# A nanobody against ribosome-binding factor A

A phenylalanine on a loop marks this site on ribosome-binding factor A from Eggerthellaceae. Nearby lie threonine-rich strands and a helix bearing a methionine and another phenylalanine.

Target sequence: MKKTNRKVDEQAKVEISNILMFEVSDPRLQFVTITGCKVSFDRAYAEVFYTTTPDNYADAEIALGKAKGHIRSVMARNLDWKKAPELRFRLDETIDNAVRIENQIESERERFGYDSEESEEGEL

Starting nanobody: EVQLVESGGGLVQPGGSLRLSCAASGRIYITLSEAWYRQAPGKGRELVAGIPLQELPAYADSVKGRFTISRDNAKNTLYLQMNSLRPEDTAVYYCVALVLVPRGGSSSGPVLELYWGQGTLVTVSS

The predicted pose of the binder on its target:
Amino acid sequence: MKKTNRKVDEQAKVEISNILMFEVSDPRLQFVTITGCKVSFDRAYAEVFYTTTPDNYADAEIALGKAKGHIRSVMARNLDWKKAPELRFRLDETIDNAVRIENQIESERERFGYDSEESEEGEL
Amino acid sequence: EVQLVESGGGLVQPGGSLRLSCAASGRIYITLSEAWYRQAPGKGRELVAGIPLQELPAYADSVKGRFTISRDNAKNTLYLQMNSLRPEDTAVYYCVALVLVPRGGSSSGPVLELYWGQGTLVTVSS
Repeated sequence: MKKTNRKVDEQAKVEISNILMFEVSDPRLQFVTITGCKVSFDRAYAEVFYTTTPDNYADAEIALGKAKGHIRSVMARNLDWKKAPELRFRLDETIDNAVRIENQIESERERFGYDSEESEEGEL
Repeated sequence: EVQLVESGGGLVQPGGSLRLSCAASGRIYITLSEAWYRQAPGKGRELVAGIPLQELPAYADSVKGRFTISRDNAKNTLYLQMNSLRPEDTAVYYCVALVLVPRGGSSSGPVLELYWGQGTLVTVSS
């Protein structure tokens, strides 16, 4: 019975993505990309994973918080569901973690002066 | 130093077709989202078509059934096939991509950045 939840999750992801593209005018949300969605079994809530450029993290969080009532209302009109779920937006940490790890490696290079000229350690 | 370069714009008669291309160059780890925008003379920029992180394209109502967005992953190129063109489709068309890229010249690692092309002019006139 796992296939039913995947279909609902995908339907919600596509709908929320479309709403962000065409139904929301806040410029802080134009560069927010939905990376995943998990809808609870009773459809009472949905975890909505997103990412954006790092300099937009704080603004995107605020803008999503302000917009989620509107997004929920549009979902209710567009989906054939008995109720629209409460939306819980979460930053997608997978991409954020990759960025943090690479920044730490680059910081160590700068501190010790190991630039691209150090061929033996930089051959990876 | 990702660069997006549009091509394929030009002058075409109403009812005609054009295919726009957007070639991406530079090192890209992940492409998260791609889209075509357009800006008609004296108007603001508007979203025409987008491919979010997955395969399902989305279109503005004004172009549905006439335009098709697609991507060639091997060539790292985004396309917009425009059929049944109308005078109101006259605009500069821009591609845009949200991508994970290496940072140049600094100690920082990969970063998610937004890139725009320079635009290609499409004129639909008889």

Every structure here, and every gain, loss or tie, was computed rather than measured. Each round made substitutions in the baseline, the best binder so far. Numbering runs sequentially along each chain, not by an antibody scheme.

## Round 1

L32R+L53V altered CDR1's L32, which grazed target T33, T51 and I95, and CDR2's L53, which rested on target T35. What followed was a large predicted loss of binding. The variant could not be placed reliably; a charge may suit this uncharged patch poorly, though neither substitution was tested alone.

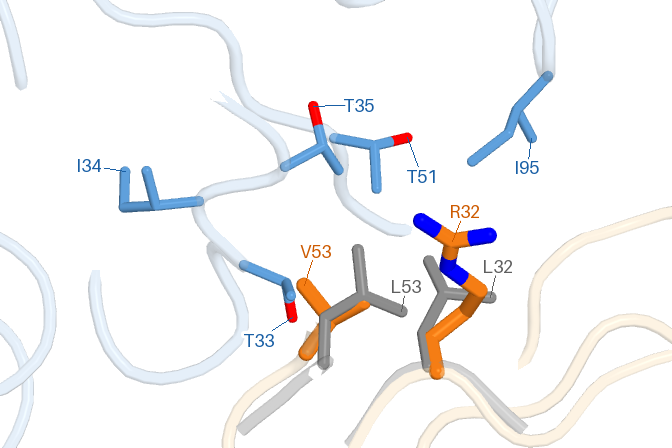
L32R+L53V overlaid on the earlier pose, with old side chains gray, new ones orange, and target residues including T33, T35 and T51 blue. Only one of the repeated predictions is pictured each time, with dashes for its possible hydrogen bonds; the text goes by what most predictions agree on, which may be fewer bonds.

## Round 2

Y59W+S108G+P110H changed CDR2's Y59, which brushed target F22, and CDR3's S108 and P110, of which only the proline had a steady partner, target V99. With these in place, the modelled binder plausibly bound far worse. No dependable pose emerged to explain why.

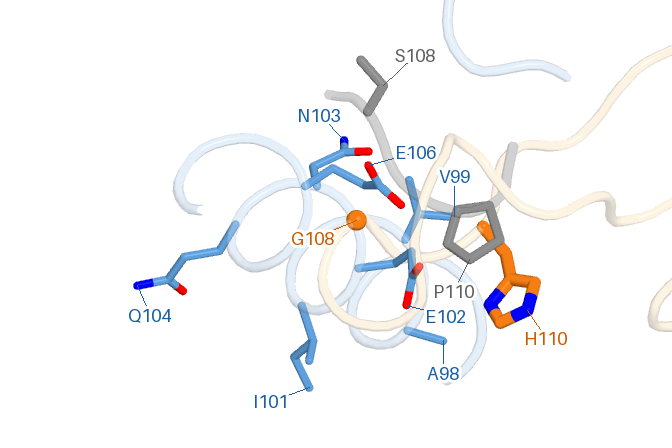
S108G+P110H overlaid on the earlier pose, near target V99, E102 and N103.

## Round 3

Y59W+S107Y+G109H again enlarged the residue beside target F22, along with two CDR3 residues lacking steady contacts. Taking these on would, by prediction, weaken binding greatly. The pose was again uncertain, making the shared tryptophan a suspect, though an unproven one.

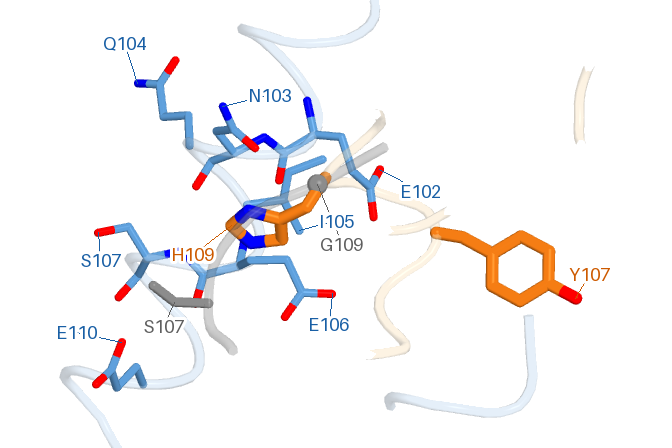
S107Y+G109H overlaid on the earlier pose, near target E102, N103 and E106.

## Round 4

E113Y+L114D replaced CDR3's E113, which skimmed target T53, and L114, which lay against target F31. Severe impairment of predicted binding followed. No convincing pose was found, but aspartate would probably be a poor replacement for leucine against an aromatic ring.

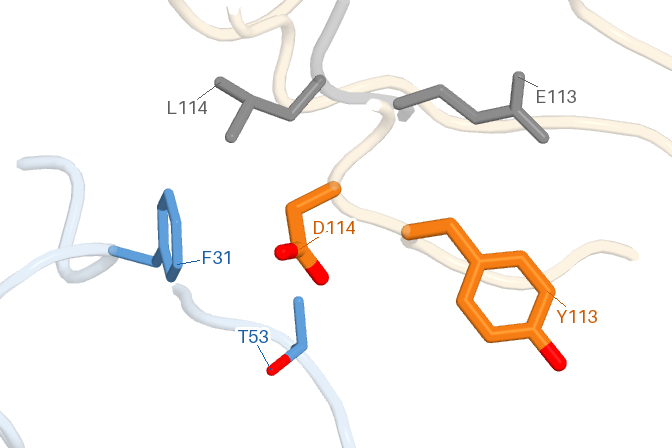
E113Y+L114D beside target F31 and T53.

## Round 5

L53I+L98H changed the CDR2 leucine on target T35 and a CDR3 leucine lightly touching target F31, T33 and T53. So altered, the binder was expected to bind worse. Its placement was uncertain, leaving the cause unresolved.

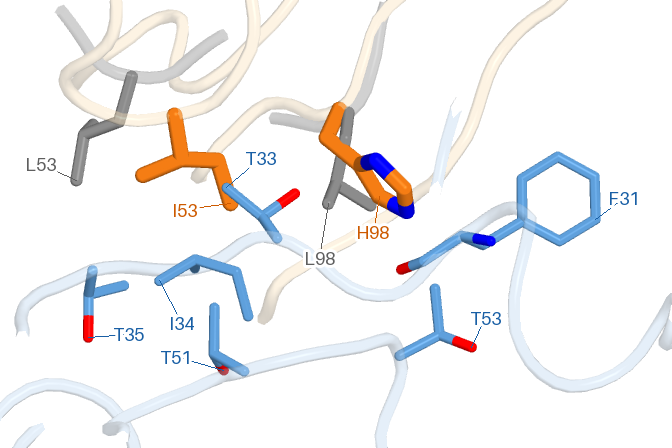
L53I+L98H overlaid on the earlier pose, near target F31, T33 and T35.

## Round 6

S108Q+P110M revisited CDR3's unengaged S108 and the proline on target V99. Adopting both would leave predicted binding about the same, so the starting design remained the baseline.

M110 met target E102 and made a backbone hydrogen bond to target N103, which Q108 grazed. Binder I30 reached target L124, but binder Q54 lost its hydrogen bond to target K13, perhaps offsetting the gains.

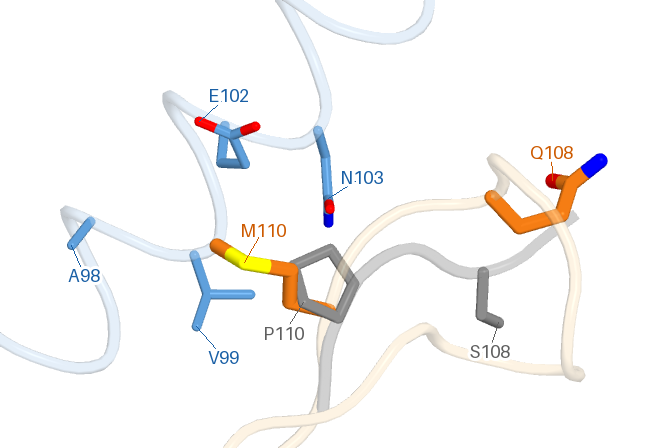
S108Q+P110M near target V99, E102 and N103, with the old binder overlaid on the new pose.

## Round 7

S33Q+L112T+L114I changed CDR1's S33, barely reaching target T33, and CDR3's L112, on target T51 and T52, and L114, on target F31. What followed was better predicted binding, and this became the baseline.

Q33 hydrogen-bonded to target T33 and leaned on target M21, T112 hydrogen-bonded to the backbone of target T52, and I114 spanned target F31 and T53. Pairing polar groups while keeping the ring covered apparently outweighed losing binder Q54's bond to target K13 and binder A58's contact with target M21. No single substitution can take the credit.

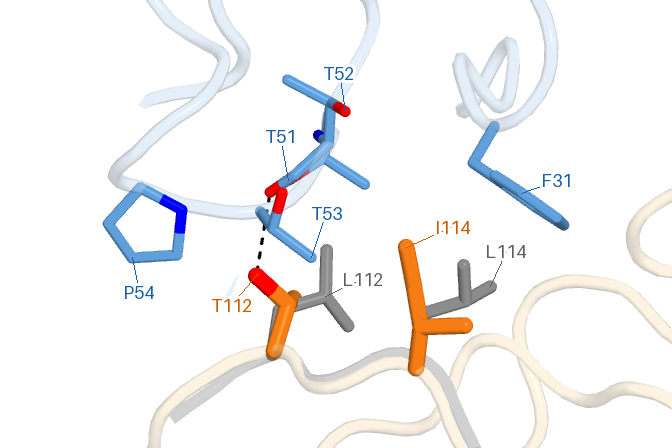
L112T+L114I near target F31, T52 and T53, with the old binder overlaid on the new pose.

## Round 8

R27Y+T112L+I114M replaced CDR1's unengaged R27, the threonine bonded to target T52, and the isoleucine on target F31 and T53. With these in place, computed binding looked far worse.

Y27 stayed free, L112 lay along target T51, T52 and T53 without the hydrogen bond, and M114 kept only target F31. The binder shifted, its L32 leaving target T51. The shorter, beta-branched pair may have held CDR3 in register.

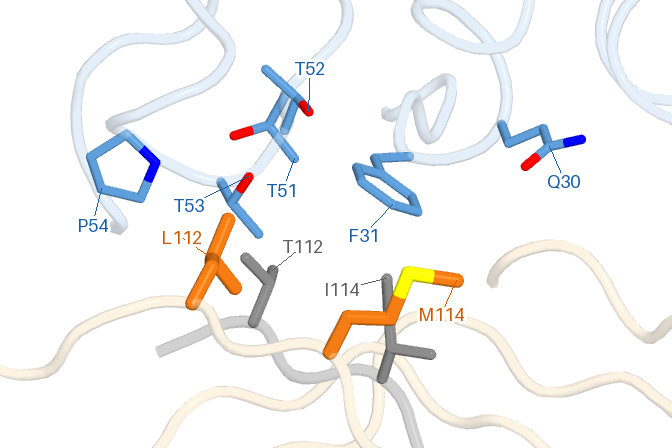
T112L+I114M beside target F31, T51, T52 and T53.

## Round 9

L98E+T112H changed the CDR3 leucine skimming target F31, T33 and T53, and the threonine bonded to target T52. Were the binder to carry both, the predicted result would be weaker binding.

E98 met target F31 and hydrogen-bonded to target T33, while H112 kept the backbone bond and displaced or replaced binder V111 at target P54. Binder E55 and A60 gained target K13 and F22, respectively. Partly burying a carboxylate may have cost more than these contacts returned.

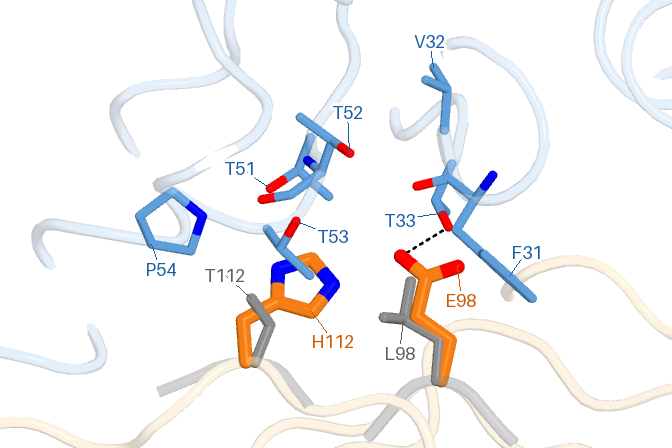
L98E+T112H near target F31, T33, T52 and P54, with the old binder overlaid on the new pose.

## Round 10

P52V+P110K removed a CDR2 proline resting on target M21 and a CDR3 proline by then lacking steady contacts. Predicted binding improved, and the pair joined the baseline.

V52 settled against target S17, while K110 found no lasting partner. The contacts hardly explain the gain; relaxed loop geometry or attraction to the acidic target might have contributed.

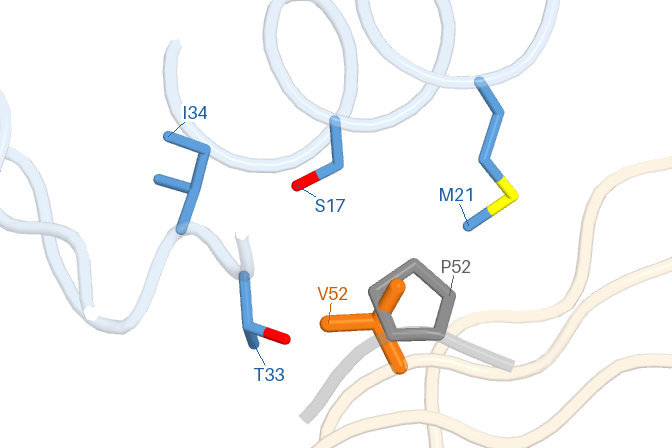
P52V near target S17 and M21, with the old binder overlaid on the new pose.

## Round 11

L32F+S107Y enlarged CDR1's leucine, now seated on target T33 and T51, and CDR3's free serine. With both present, the modelled binder plausibly bound about the same, and neither was kept. F32 additionally reached target T35 and I95 while Y107 stayed unengaged, suggesting room for a ring but little reward.

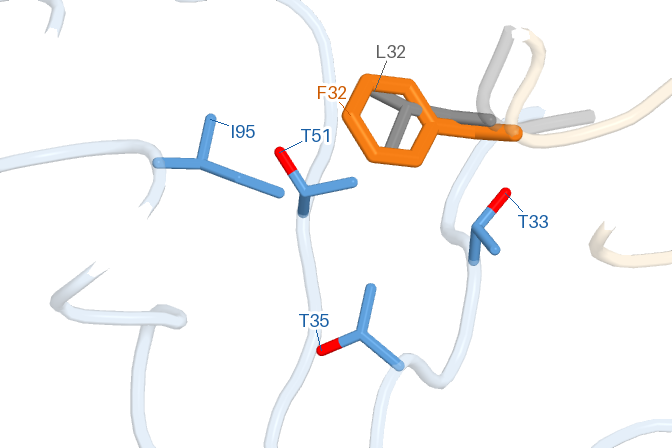
L32F among target T33, T35, T51 and I95.

## Round 12

E55Q+K110Y neutralized CDR2's E55, which grazed target K13, and CDR3's partnerless K110. Accepting these would reduce predicted binding. Q55 took over target V14 from binder L56, and Y110 made no steady contact. Losing either the leucine's hydrophobic contact or longer-range charge attraction could account for it.

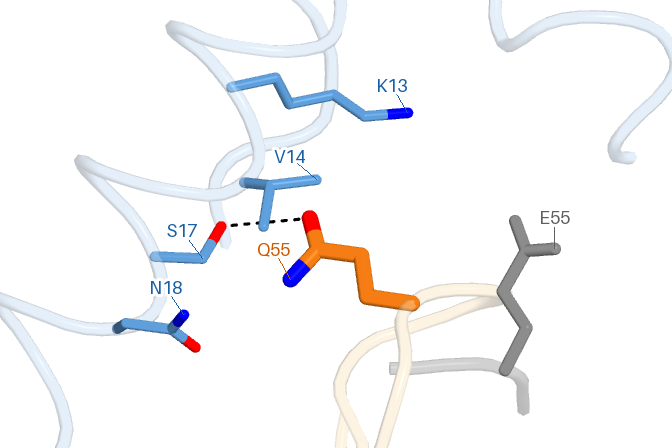
E55Q near target K13 and V14, with the old binder overlaid on the new pose.

## Round 13

L32I+G50Q+L53I changed L32, on target T33 and T51, and CDR2's G50, just touching target M21, and L53, now on target T33. A steep fall in predicted binding followed.

I32 kept its partners and Q50 pressed on target M21, but the pose moved. I53 reached target A98 and made a backbone hydrogen bond to target K13. Binder Q54 met target I101, and binder E55 engaged target S17 and V14, which binder L56 released. Added bulk at position 50 or branching at 53 may have displaced CDR2.

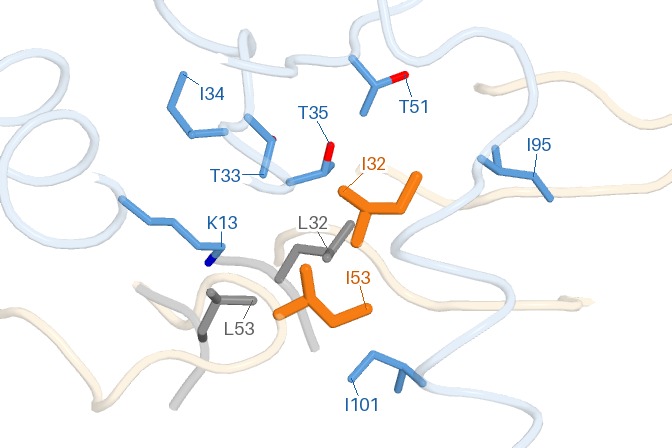
L32I+L53I with target K13, T33, T51 and I101.

## Round 14

R103S+S107T+V111I altered two unengaged CDR3 residues and the valine on target P54. With these installed, expected binding was essentially level, and the baseline stood. I111 held the same contact and the others stayed free, consistent with a conservative swap.

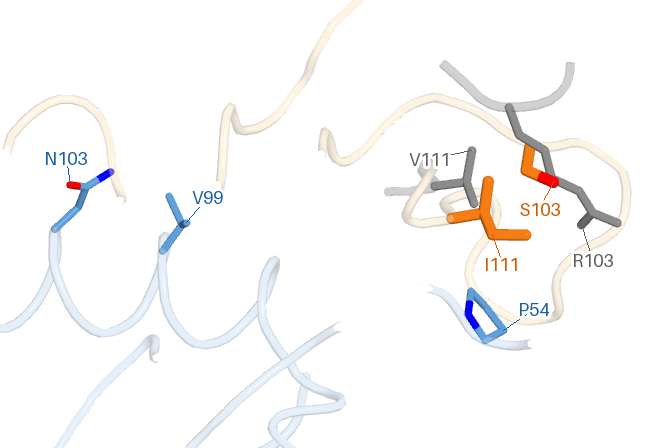
R103S+V111I with target P54, V99 and N103.

## Round 15

V96L+I114V resized two CDR3 residues on target F31, the latter also touching target T53. Making this exchange would weaken modelled binding.

Both still met target F31, joined by binder L98, but V114 lost target T53. The pose shifted: binder Q33 bonded to the backbone of target V32, and binder Y37 left target Q30. The fit around the ring probably depended on where the bulk sat.

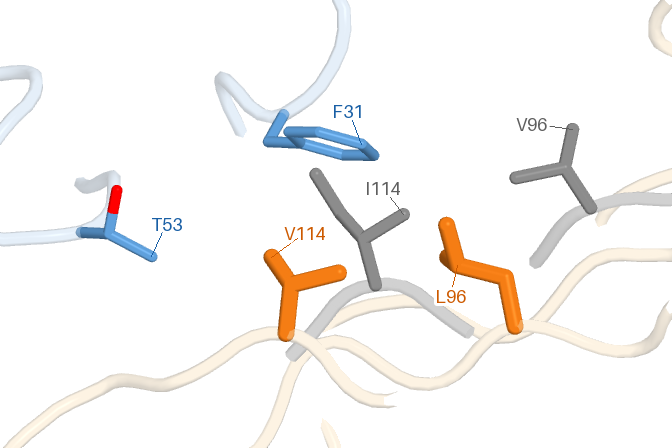
V96L+I114V beside target F31 and T53.

## Round 16

A58L+G109K enlarged CDR2's alanine on target F22 and a CDR3 glycine without steady contacts. Little net effect on predicted binding followed, so neither was retained. K109 stayed free, while L58 exchanged target F22 for target S17, N18 and M21, apparently an even trade.

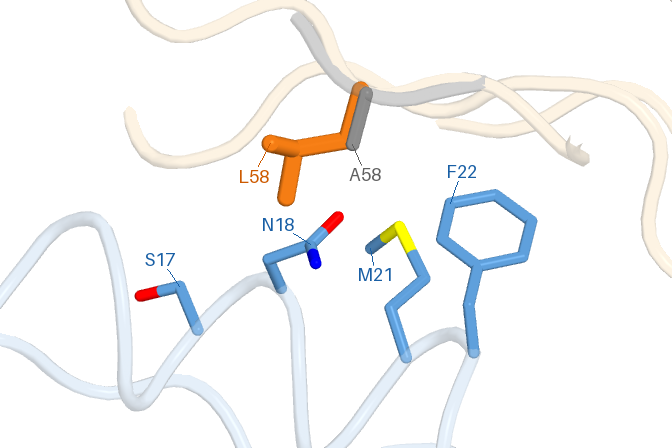
A58L near target S17, N18, M21 and F22, with the old binder overlaid on the new pose.

## Round 17

Y29V+A58L changed CDR1's unengaged tyrosine and, again, the alanine on target F22. With this pair, the computed binder plausibly bound much as before. V29 remained free, and L58 covered target S17, N18 and M21 while keeping F22. Broader contact with this helix seemed to add little.

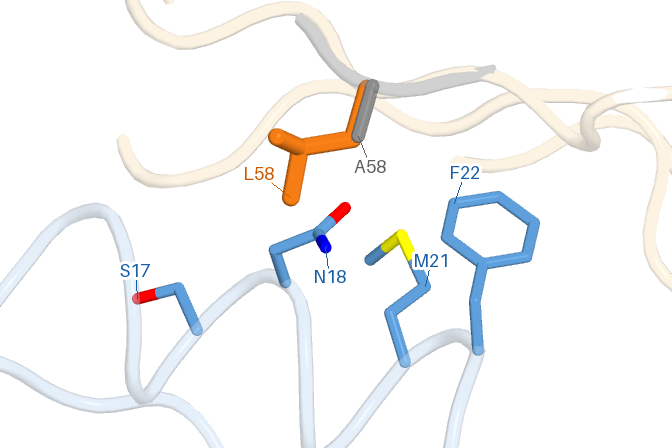
A58L beside target S17, N18, M21 and F22, with the old binder superposed on the new pose.

## The resulting design

The best design came from round 10 and carried S33Q+P52V+P110K+L112T+L114I. It had a confidently modelled interface and far better predicted binding than the start.

Final sequence: EVQLVESGGGLVQPGGSLRLSCAASGRIYITLQEAWYRQAPGKGRELVAGIVLQELPAYADSVKGRFTISRDNAKNTLYLQMNSLRPEDTAVYYCVALVLVPRGGSSSGKVTEIYWGQGTLVTVSS

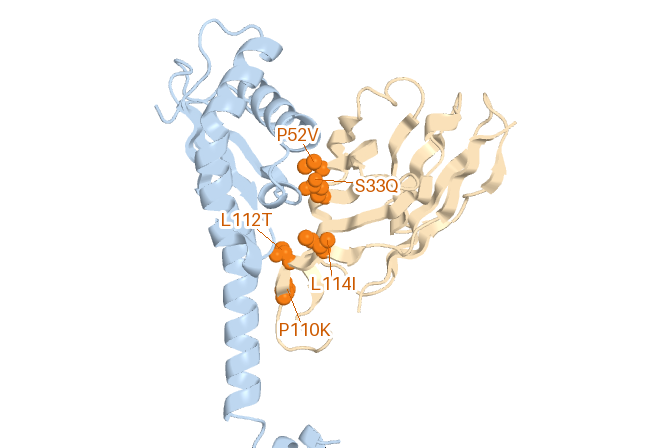
The final complex, with the target pale blue, the binder pale orange and substituted side chains as orange spheres.

## What the target wants

The predictions favored a fitted hydrophobic cradle for target F31, formed by binder V96, I114 and W116, with binder Y37 hydrogen-bonding to target Q30 alongside. The target's threonines suited neutral hydrogen-bonding partners, binder Q33 and T112, together with leucines at binder positions 32 and 53. Nonpolar binder L47, V52, L56, A58 and A60 covered the helix from target V14 to F22, and valine or isoleucine at binder position 111 covered target P54.

Although substitutions always came in groups, the predictions disfavored variants that put charge at binder positions 32, 98 or 114, replaced L53, T112 or I114, neutralized E55 and K110 together, or enlarged G50 or Y59. Larger hydrophobic residues at 32 and 58 were tolerated, but extra contact alone brought no predicted gain.